# Exploring a minibinder's interface with a peptidase A2 domain protein

The binder covered a patch of a Paenibacillaceae peptidase A2 domain-containing protein where a loop presented hydrophobic side chains and open backbone groups, beside strands bearing both nonpolar and charged residues. All structures and outcomes here came from computation, and none was checked in the laboratory.

Target sequence: MRIQIQNGLPIVSMTLKQDQKSIHLTNVLFDTGCAATVFDTDLLSRIGIQIDFMNGKAKRMYGIGGTSEICYEQIIPNLKIDTIQFTSFPIQLGSIQEPYGFDGILGIDFMLRAKLKADFESLQIFYSS

Starting binder, 76 residues: DRREEARRALRIFRRVVAGYGVSVSEEDAEAALRMPPEEAAEFLAENFGMPRGDVRQLARIMANNSQFRRFRRLFQ

Folding the sequences together gives this model.
């Protein structure tokens, strides 16, 4: 996985797959300062992942400058992100393209689960297996 | 049965709206579910003081989410 610096920010691309459907996201913010991984609700709906209001948990997320947005945390069974299969991975779904233009925000929770090593000299991310 | 489904839909909708910091009665929740999504969001904003960004987000959810489309059909 490569890091691209866009407007001073580390951007990554990744492929999300569930069942037989996949989506390639090209504008995901790599953010060690974010505790929870968020993907855009509309984008993930393209592969059949929608907010499950029966089982999901609403959380208000605050941005810089006091802006806030409701995100929905839920477990997505059998989610694959790039080469890594998750049997149960809680993700946040929220409308993040409108305020920031990102397809997602890759948080520390994913980085720990995937055992990532990020090398900012080479601008590469290595999955540890 | 359809009546139990409708009661469950109202309970879930009220919980969703409460996540936005707004407490609504069962009657107001039913009224909102009978409206088109954009009208329902405006109804909630005008009568319960919901911030405009939250109104816009809720309207998109109500329009596009399959669970909410099913809920709305229960009241048509």
């Amino acid at each position: 996985m490569r890091i691209q610096i866009q407007n001073g920010l580390p951007i990554v691309s990744m492929t999300l797959k569930q069942d037989q459907k996949s989506i390639h996201l090209t504008n995901v913010l790599f953010d060690t300062g974010c505790a929870a991984t968020v993907f855009d609700t509309d984008l993930l709906s393209r592969i059949g992942i929608q907010i499950d209001f029966m089982n999901g948990k609403a959380k208000r997320m605050y941005g810089i400058g006091g802006t806030s947005e409701i995100c929905y945390e839920q477990i997505i069974p059998n989610l694959k992100i790039d080469t890594i299969q998750f049997t149960s991975f809680p993700i946040q779904l929220g409308s993040i393209q409108e305020p920031y233009g990102f397809d997602g925000i890759l948080g520390i929770d994913f980085m720990l689960r995937a055992k990532l090593k990020a090398d900012f000299e080479s601008l590469q991310i290595f999955y540890s297996s | 049965d359809r009546r139990e489904e409708a009661r469950r839909a109202l309970r879930i909708f009220r919980r969703v709206v409460a996540g936005y910091g707004v407490s609504v009665s069962e009657e107001d929740a039913e009224a909102a579910l009978r409206m088109p999504p954009e009208e329902a969001a405006e109804f909630l904003a005008e009568n319960f003081g919901m911030p405009r960004g939250d109104v816009r987000q809720l309207a998109r959810i109500m329009a596009n989410n399959s669970q909410f489309r099913r809920f709305r059909r229960l009241f048509q």

Target F53, in that loop, was surrounded by binder I12, V16, I61, N65 and F68. Each design was built on and compared with the best so far, called the parent.

## 1. Y20R+P51R+S66D

Binder Y20 rested on target I70, P51 had no stable contact, and S66 hydrogen-bonded to target Q50. The mutations were predicted to boost binding and were kept. R20 still touched target I70 and added a hydrogen bond to Y72, while R51 bonded to target S68 despite the nearby positive charge of target R60. These gains may have outweighed the contacts lost at binder positions 8, 65 and 66.

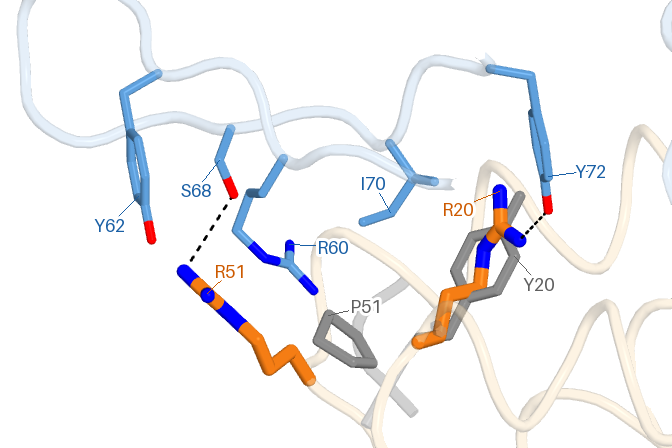
Y20R+P51R near target R60, S68, I70 and Y72, with old side chains gray, new ones orange and target residues blue. In every panel, a dashed line is a polar contact in that particular model; the text counts only contacts that most of the models share.

## 2. R15F+Q57V

Both original residues hydrogen-bonded to the target backbone, R15 at F53, M54 and G56, and Q57 at I70. The design was far inferior by the score and could not be placed reliably on the target. Neither new side chain can form hydrogen bonds, a plausible cause.

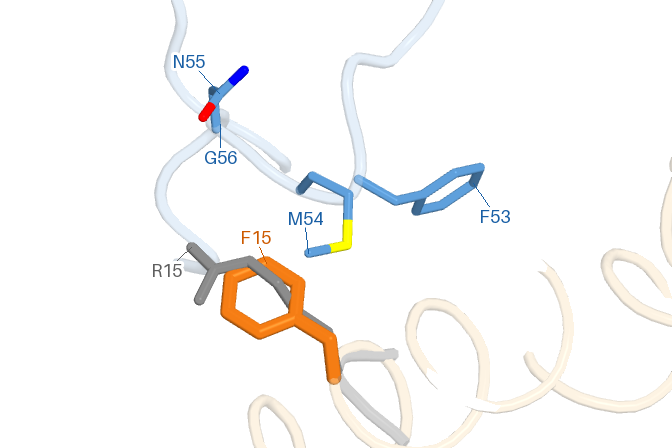
R15F, overlaid on the parent's pose, beside target F53, M54 and G56.

## 3. R20Y+Q57E

Binder R20 contacted target I70 and Y72, and Q57 held the I70 backbone. Predicted binding diminished, and the binding position became uncertain. Tyrosine may have forfeited the Y72 bond, and glutamate lacks glutamine's hydrogen-bond donor.

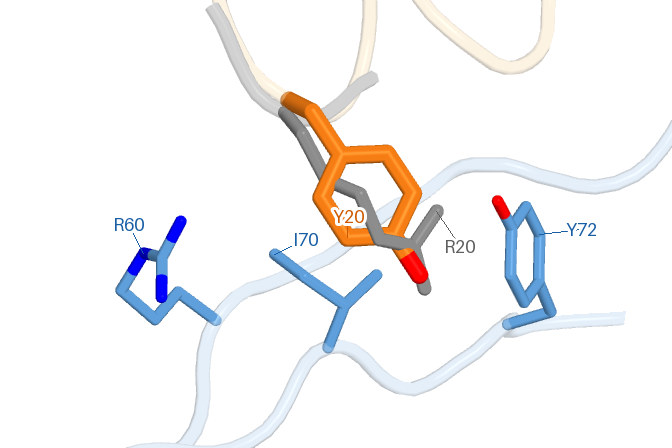
R20Y with target R60, I70 and Y72.

## 4. R56Q+Q57R

In the parent, R56 had no lasting partner, while Q57 bonded to the backbone of target I70. This pair proved far inferior by the score. No dependable arrangement emerged, though arginine may be too long to reproduce glutamine's bond.

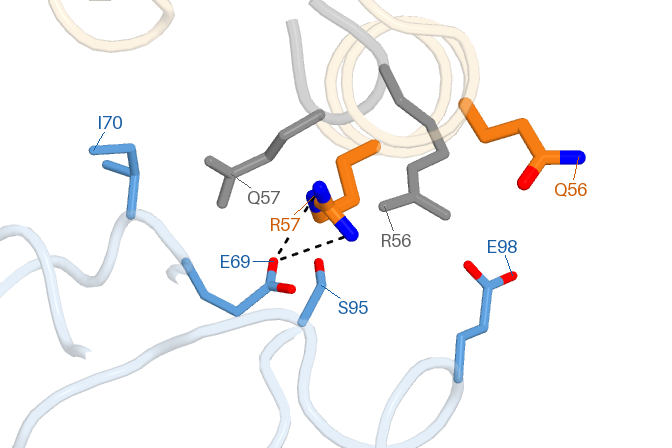
R56Q+Q57R among target E69, I70, S95 and E98.

## 5. R15G+R56I

Binder R15 lay against target F53 and M54 and bonded to the loop's backbone; R56 made no regular contact. The mutations were predicted to diminish binding greatly, leaving the complex ill-defined. Glycine removes the side chain behind those contacts and may also loosen the first helix.

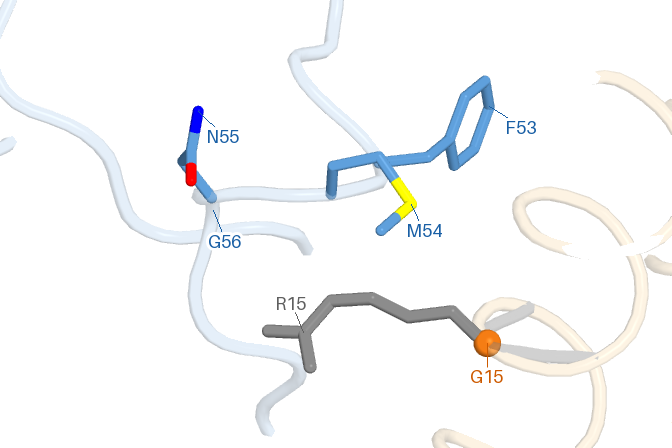
R15G, superimposed on the parent's pose, near target F53, M54 and G56.

## 6. I12W+R60P

Binder I12 sat against target F53 and M54, and binder R60 formed a salt bridge with target E98. By the score, the result was far inferior, with no trustworthy placement. Tryptophan could have crowded the loop, or proline could have disrupted the fourth helix.

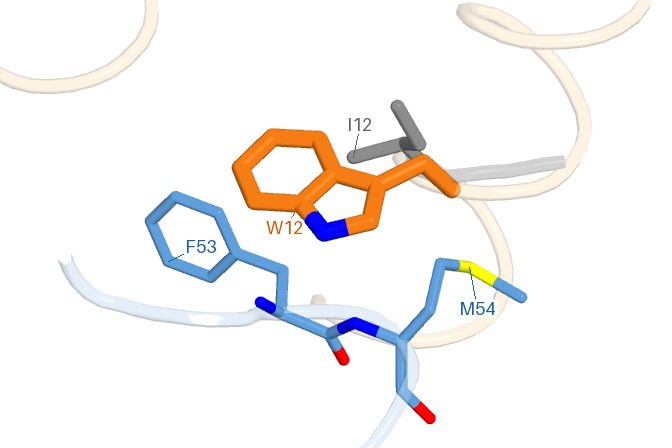
I12W, laid onto the parent's pose, with target F53 and M54.

## 7. D54N+R56E

Binder D54 made a salt bridge with target R60, whereas R56 lacked a consistent partner. Predicted binding diminished sharply, and the geometry was unresolved. Neutralizing D54 probably cost the bridge, but the charge reversal at 56 may also have mattered.

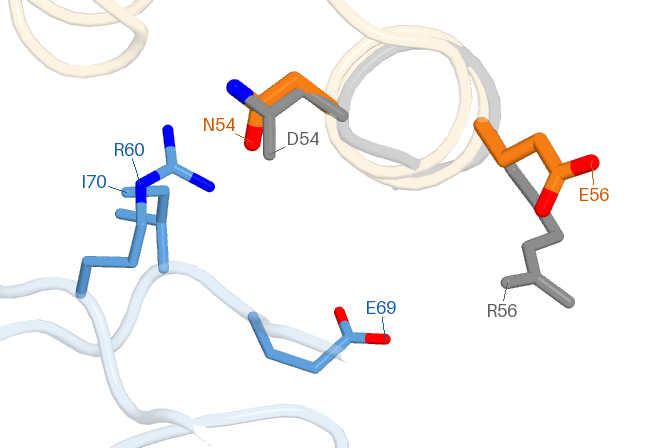
D54N+R56E, overlaid on the parent's pose, near target R60, E69 and I70.

## 8. R15Y+D54T+N65S

Binder R15 gripped the target loop, D54 paired with target R60, and N65 grazed target F53. The design came out far inferior by the score and had no reliable orientation. Removing two polar anchors at once was a likely reason.

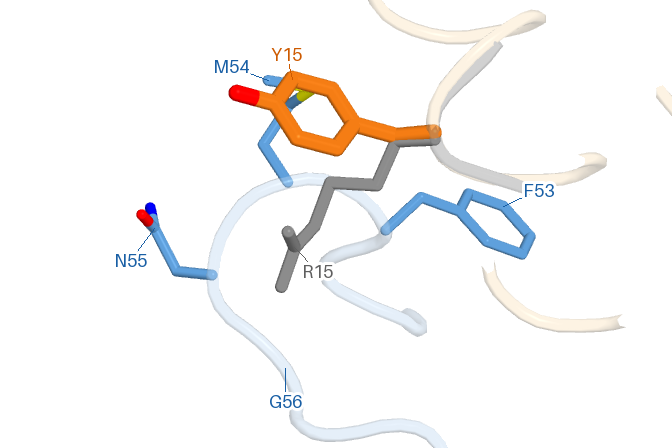
R15Y, placed on the parent's pose, beside target F53, M54 and G56.

## 9. G19A+F43H

Binder G19 brushed target A58 and I70, and F43 had no stable contact. This pair was predicted to boost binding and was carried forward. A19 also reached lightly toward target R60 and Y72, while H43 stayed unengaged. Alanine may have steadied the helix, although its effect was not separated from that of H43.

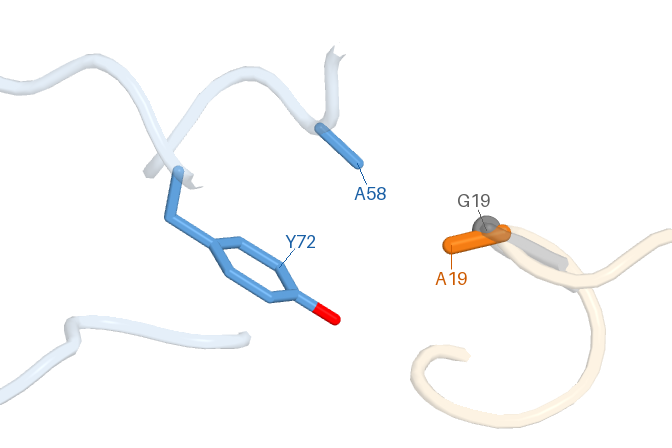
G19A with target A58 and Y72.

## 10. A19K+Q57S

Binder A19 skimmed target A58, R60, I70 and Y72, while Q57 bonded to the I70 backbone. The design was inferior by the score. K19 leaned on target A58, but S57 only grazed target E69 and S95, suggesting that serine was too short to keep the backbone bond.

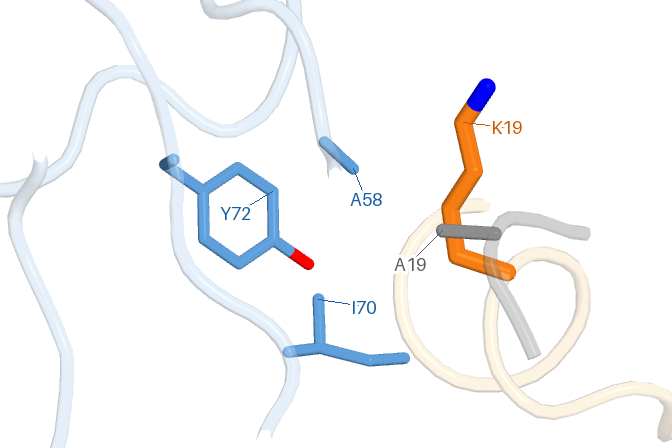
A19K near target A58, I70 and Y72.

## 11. E4R+F68M

Neither E4 nor, by this stage, F68 touched the target consistently. The mutations were predicted to boost binding greatly, giving a new parent. M68 settled against target F53, R4 remained free, and binder N64 and N65 gained hydrogen bonds to target Q50 and I51. Flexible methionine may have fitted the loop better than a rigid ring, though it was not tested alone.

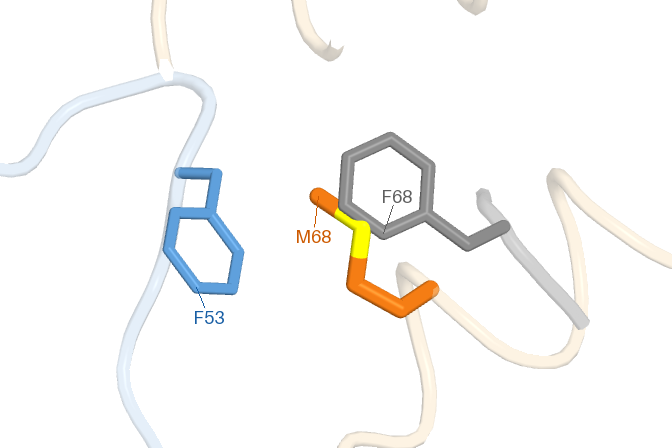
F68M beside target F53, with the old binder laid onto the new pose.

## 12. R60K+Q67W

Binder R60 paired with target E98, and Q67 hydrogen-bonded to target D52 and the F53 backbone. The score rated this design far inferior. K60 bridged target D42 and E98, but W67 merely brushed target I51, so the loss of glutamine's bonds seemed the likelier cause.

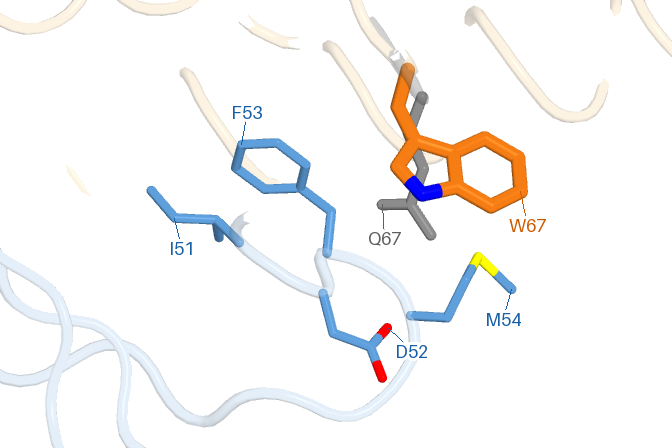
Q67W with target I51, D52, F53 and M54.

## 13. I61Q

Binder I61 rested against target F53. This single mutation was superior by the score and was retained. Q61 contacted both target I51 and F53, while binder R15 and Q67 gained bonds to the backbone of target M54. The longer side chain, unbranched at its base, perhaps let the loop sit more snugly.

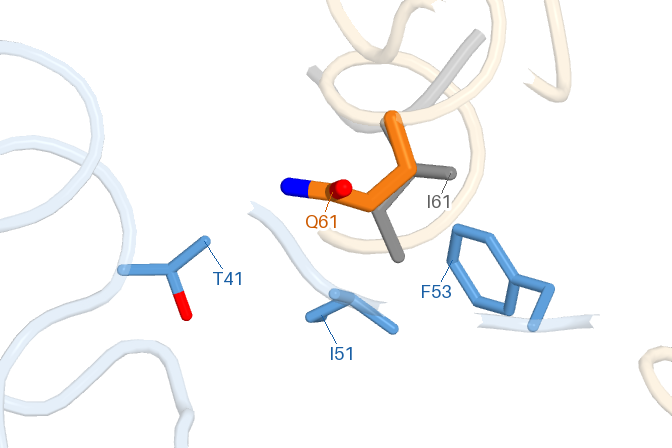
I61Q among target T41, I51 and F53.

## 14. S23T+E42A+R60K

Binder S23 and E42 had no regular contacts, and binder R60 now bridged target D42 and E98. Predicted binding was essentially unchanged, so the parent stayed. K60 kept both bridges, suggesting that either positive side chain could serve.

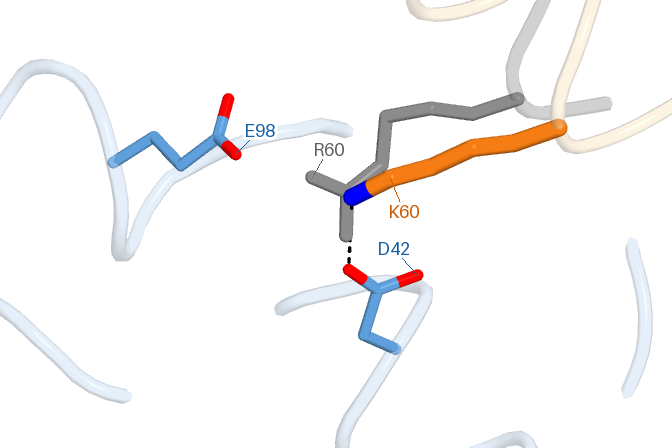
Binder R60K with target D42 and E98.

## 15. A19P+R20M+R51P

Binder A19 lightly touched the target strands, R20 engaged target I70 and Y72, and R51 bonded to target S68. Together, the mutations were predicted to diminish binding. M20 preserved the I70 contact, but the bonds to Y72 and S68 vanished. Those losses, or proline straining the first helix, could explain the decline.

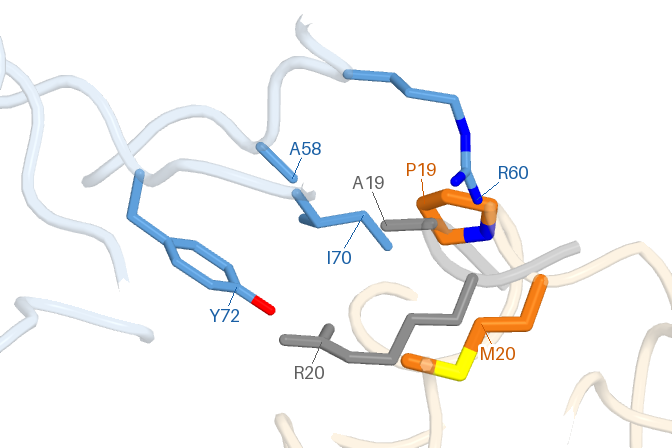
A19P+R20M near target A58, R60, I70 and Y72.

## 16. R8K+R20Q+Q67L

Binder R8 grazed target M54, R20 contacted target I70 and Y72, and Q67 bonded to target D52, F53 and M54. The outcome was inferior by the score. K8 and L67 both lay against the loop, but positions 20 and 67 lost their hydrogen bonds, for which packing apparently did not compensate.

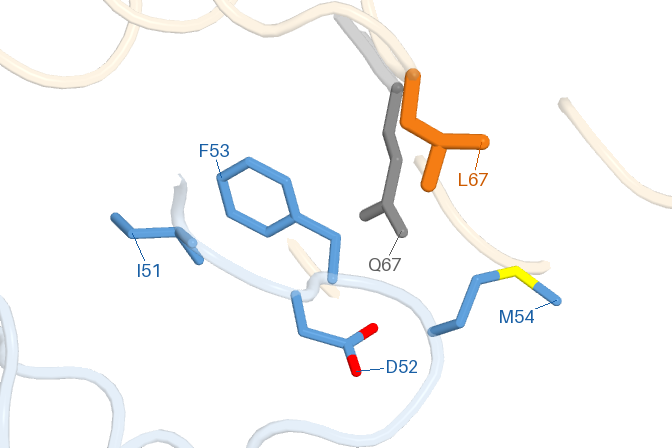
Q67L beside target I51, D52, F53 and M54.

## 17. D1S+I12T

Binder D1 had no lasting contact, and I12 nestled against target F53 and M54. Binding was predicted to diminish steeply. S1 stayed free and T12 touched the same pair, so the contacts did not explain the drop. Smaller, polar threonine may have suited that hydrophobic surface poorly.

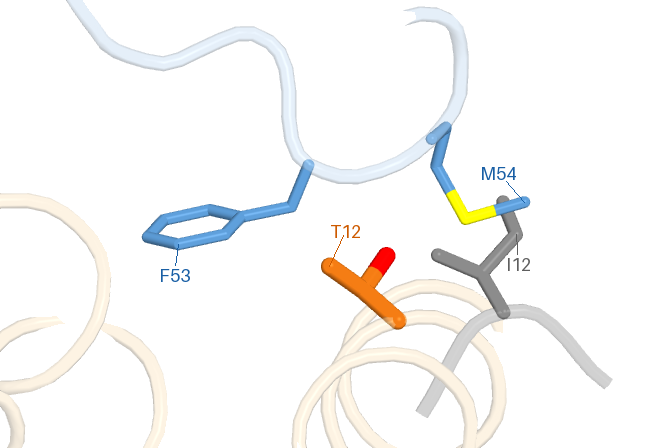
I12T with target F53 and M54.

## 18. R7E+R60K

Binder R7 lacked a stable partner, while binder R60 paired with target D42 and E98. The design was about level by the score and was not adopted. E7 remained unengaged and K60 kept only the D42 bridge, hinting that one bridge sufficed.

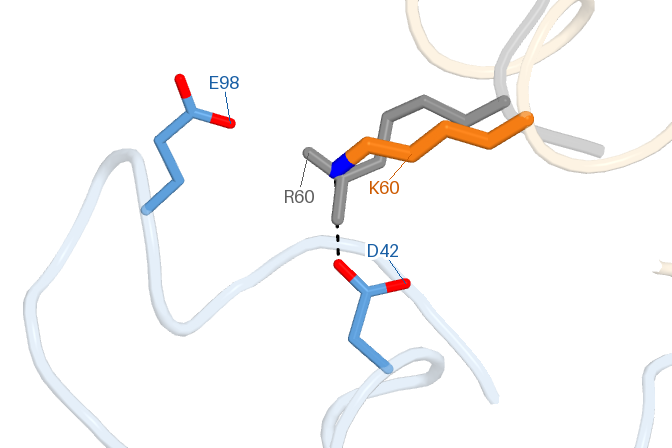
Binder R60K near target D42 and E98.

## The final design and what the target wants

Design 13 was the best overall, far superior to the start by the score and with a confidently predicted interface. It carried E4R+G19A+Y20R+F43H+P51R+I61Q+S66D+F68M.

Final sequence: DRRREARRALRIFRRVVAARGVSVSEEDAEAALRMPPEEAAEHLAENFGMRRGDVRQLARQMANNDQMRRFRRLFQ

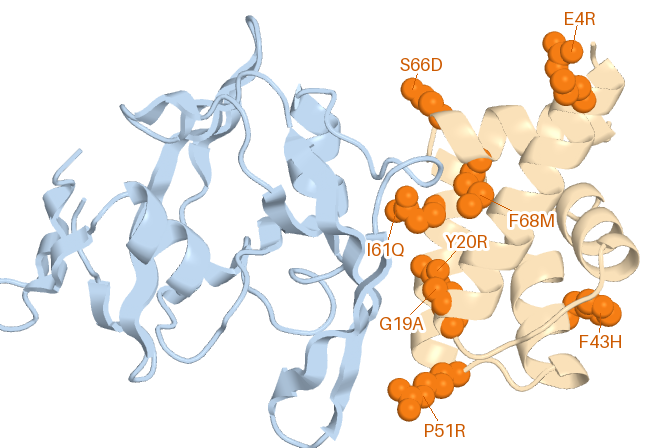
The final complex, with the target pale blue, the binder pale orange and side chains that differ from the start as orange spheres.

The predictions favored enclosing target F53 with medium-sized nonpolar side chains at binder I12, V16 and M68, together with Q61, the only mutation tested alone. Around this core they favored long hydrogen-bonding side chains: R15 and Q67 for the target loop, R20 for target Y72, and probably Q57, although its bond was absent from the final interface. Opposite charges completed the fit, with binder D54 facing target R60, and arginine or lysine at binder position 60 facing target D42 and E98.

The predictions disfavored designs that replaced those polar anchors, put tryptophan or threonine at position 12, or introduced proline into a helix. Because those mutations came in combinations, the contribution of each remains an inference.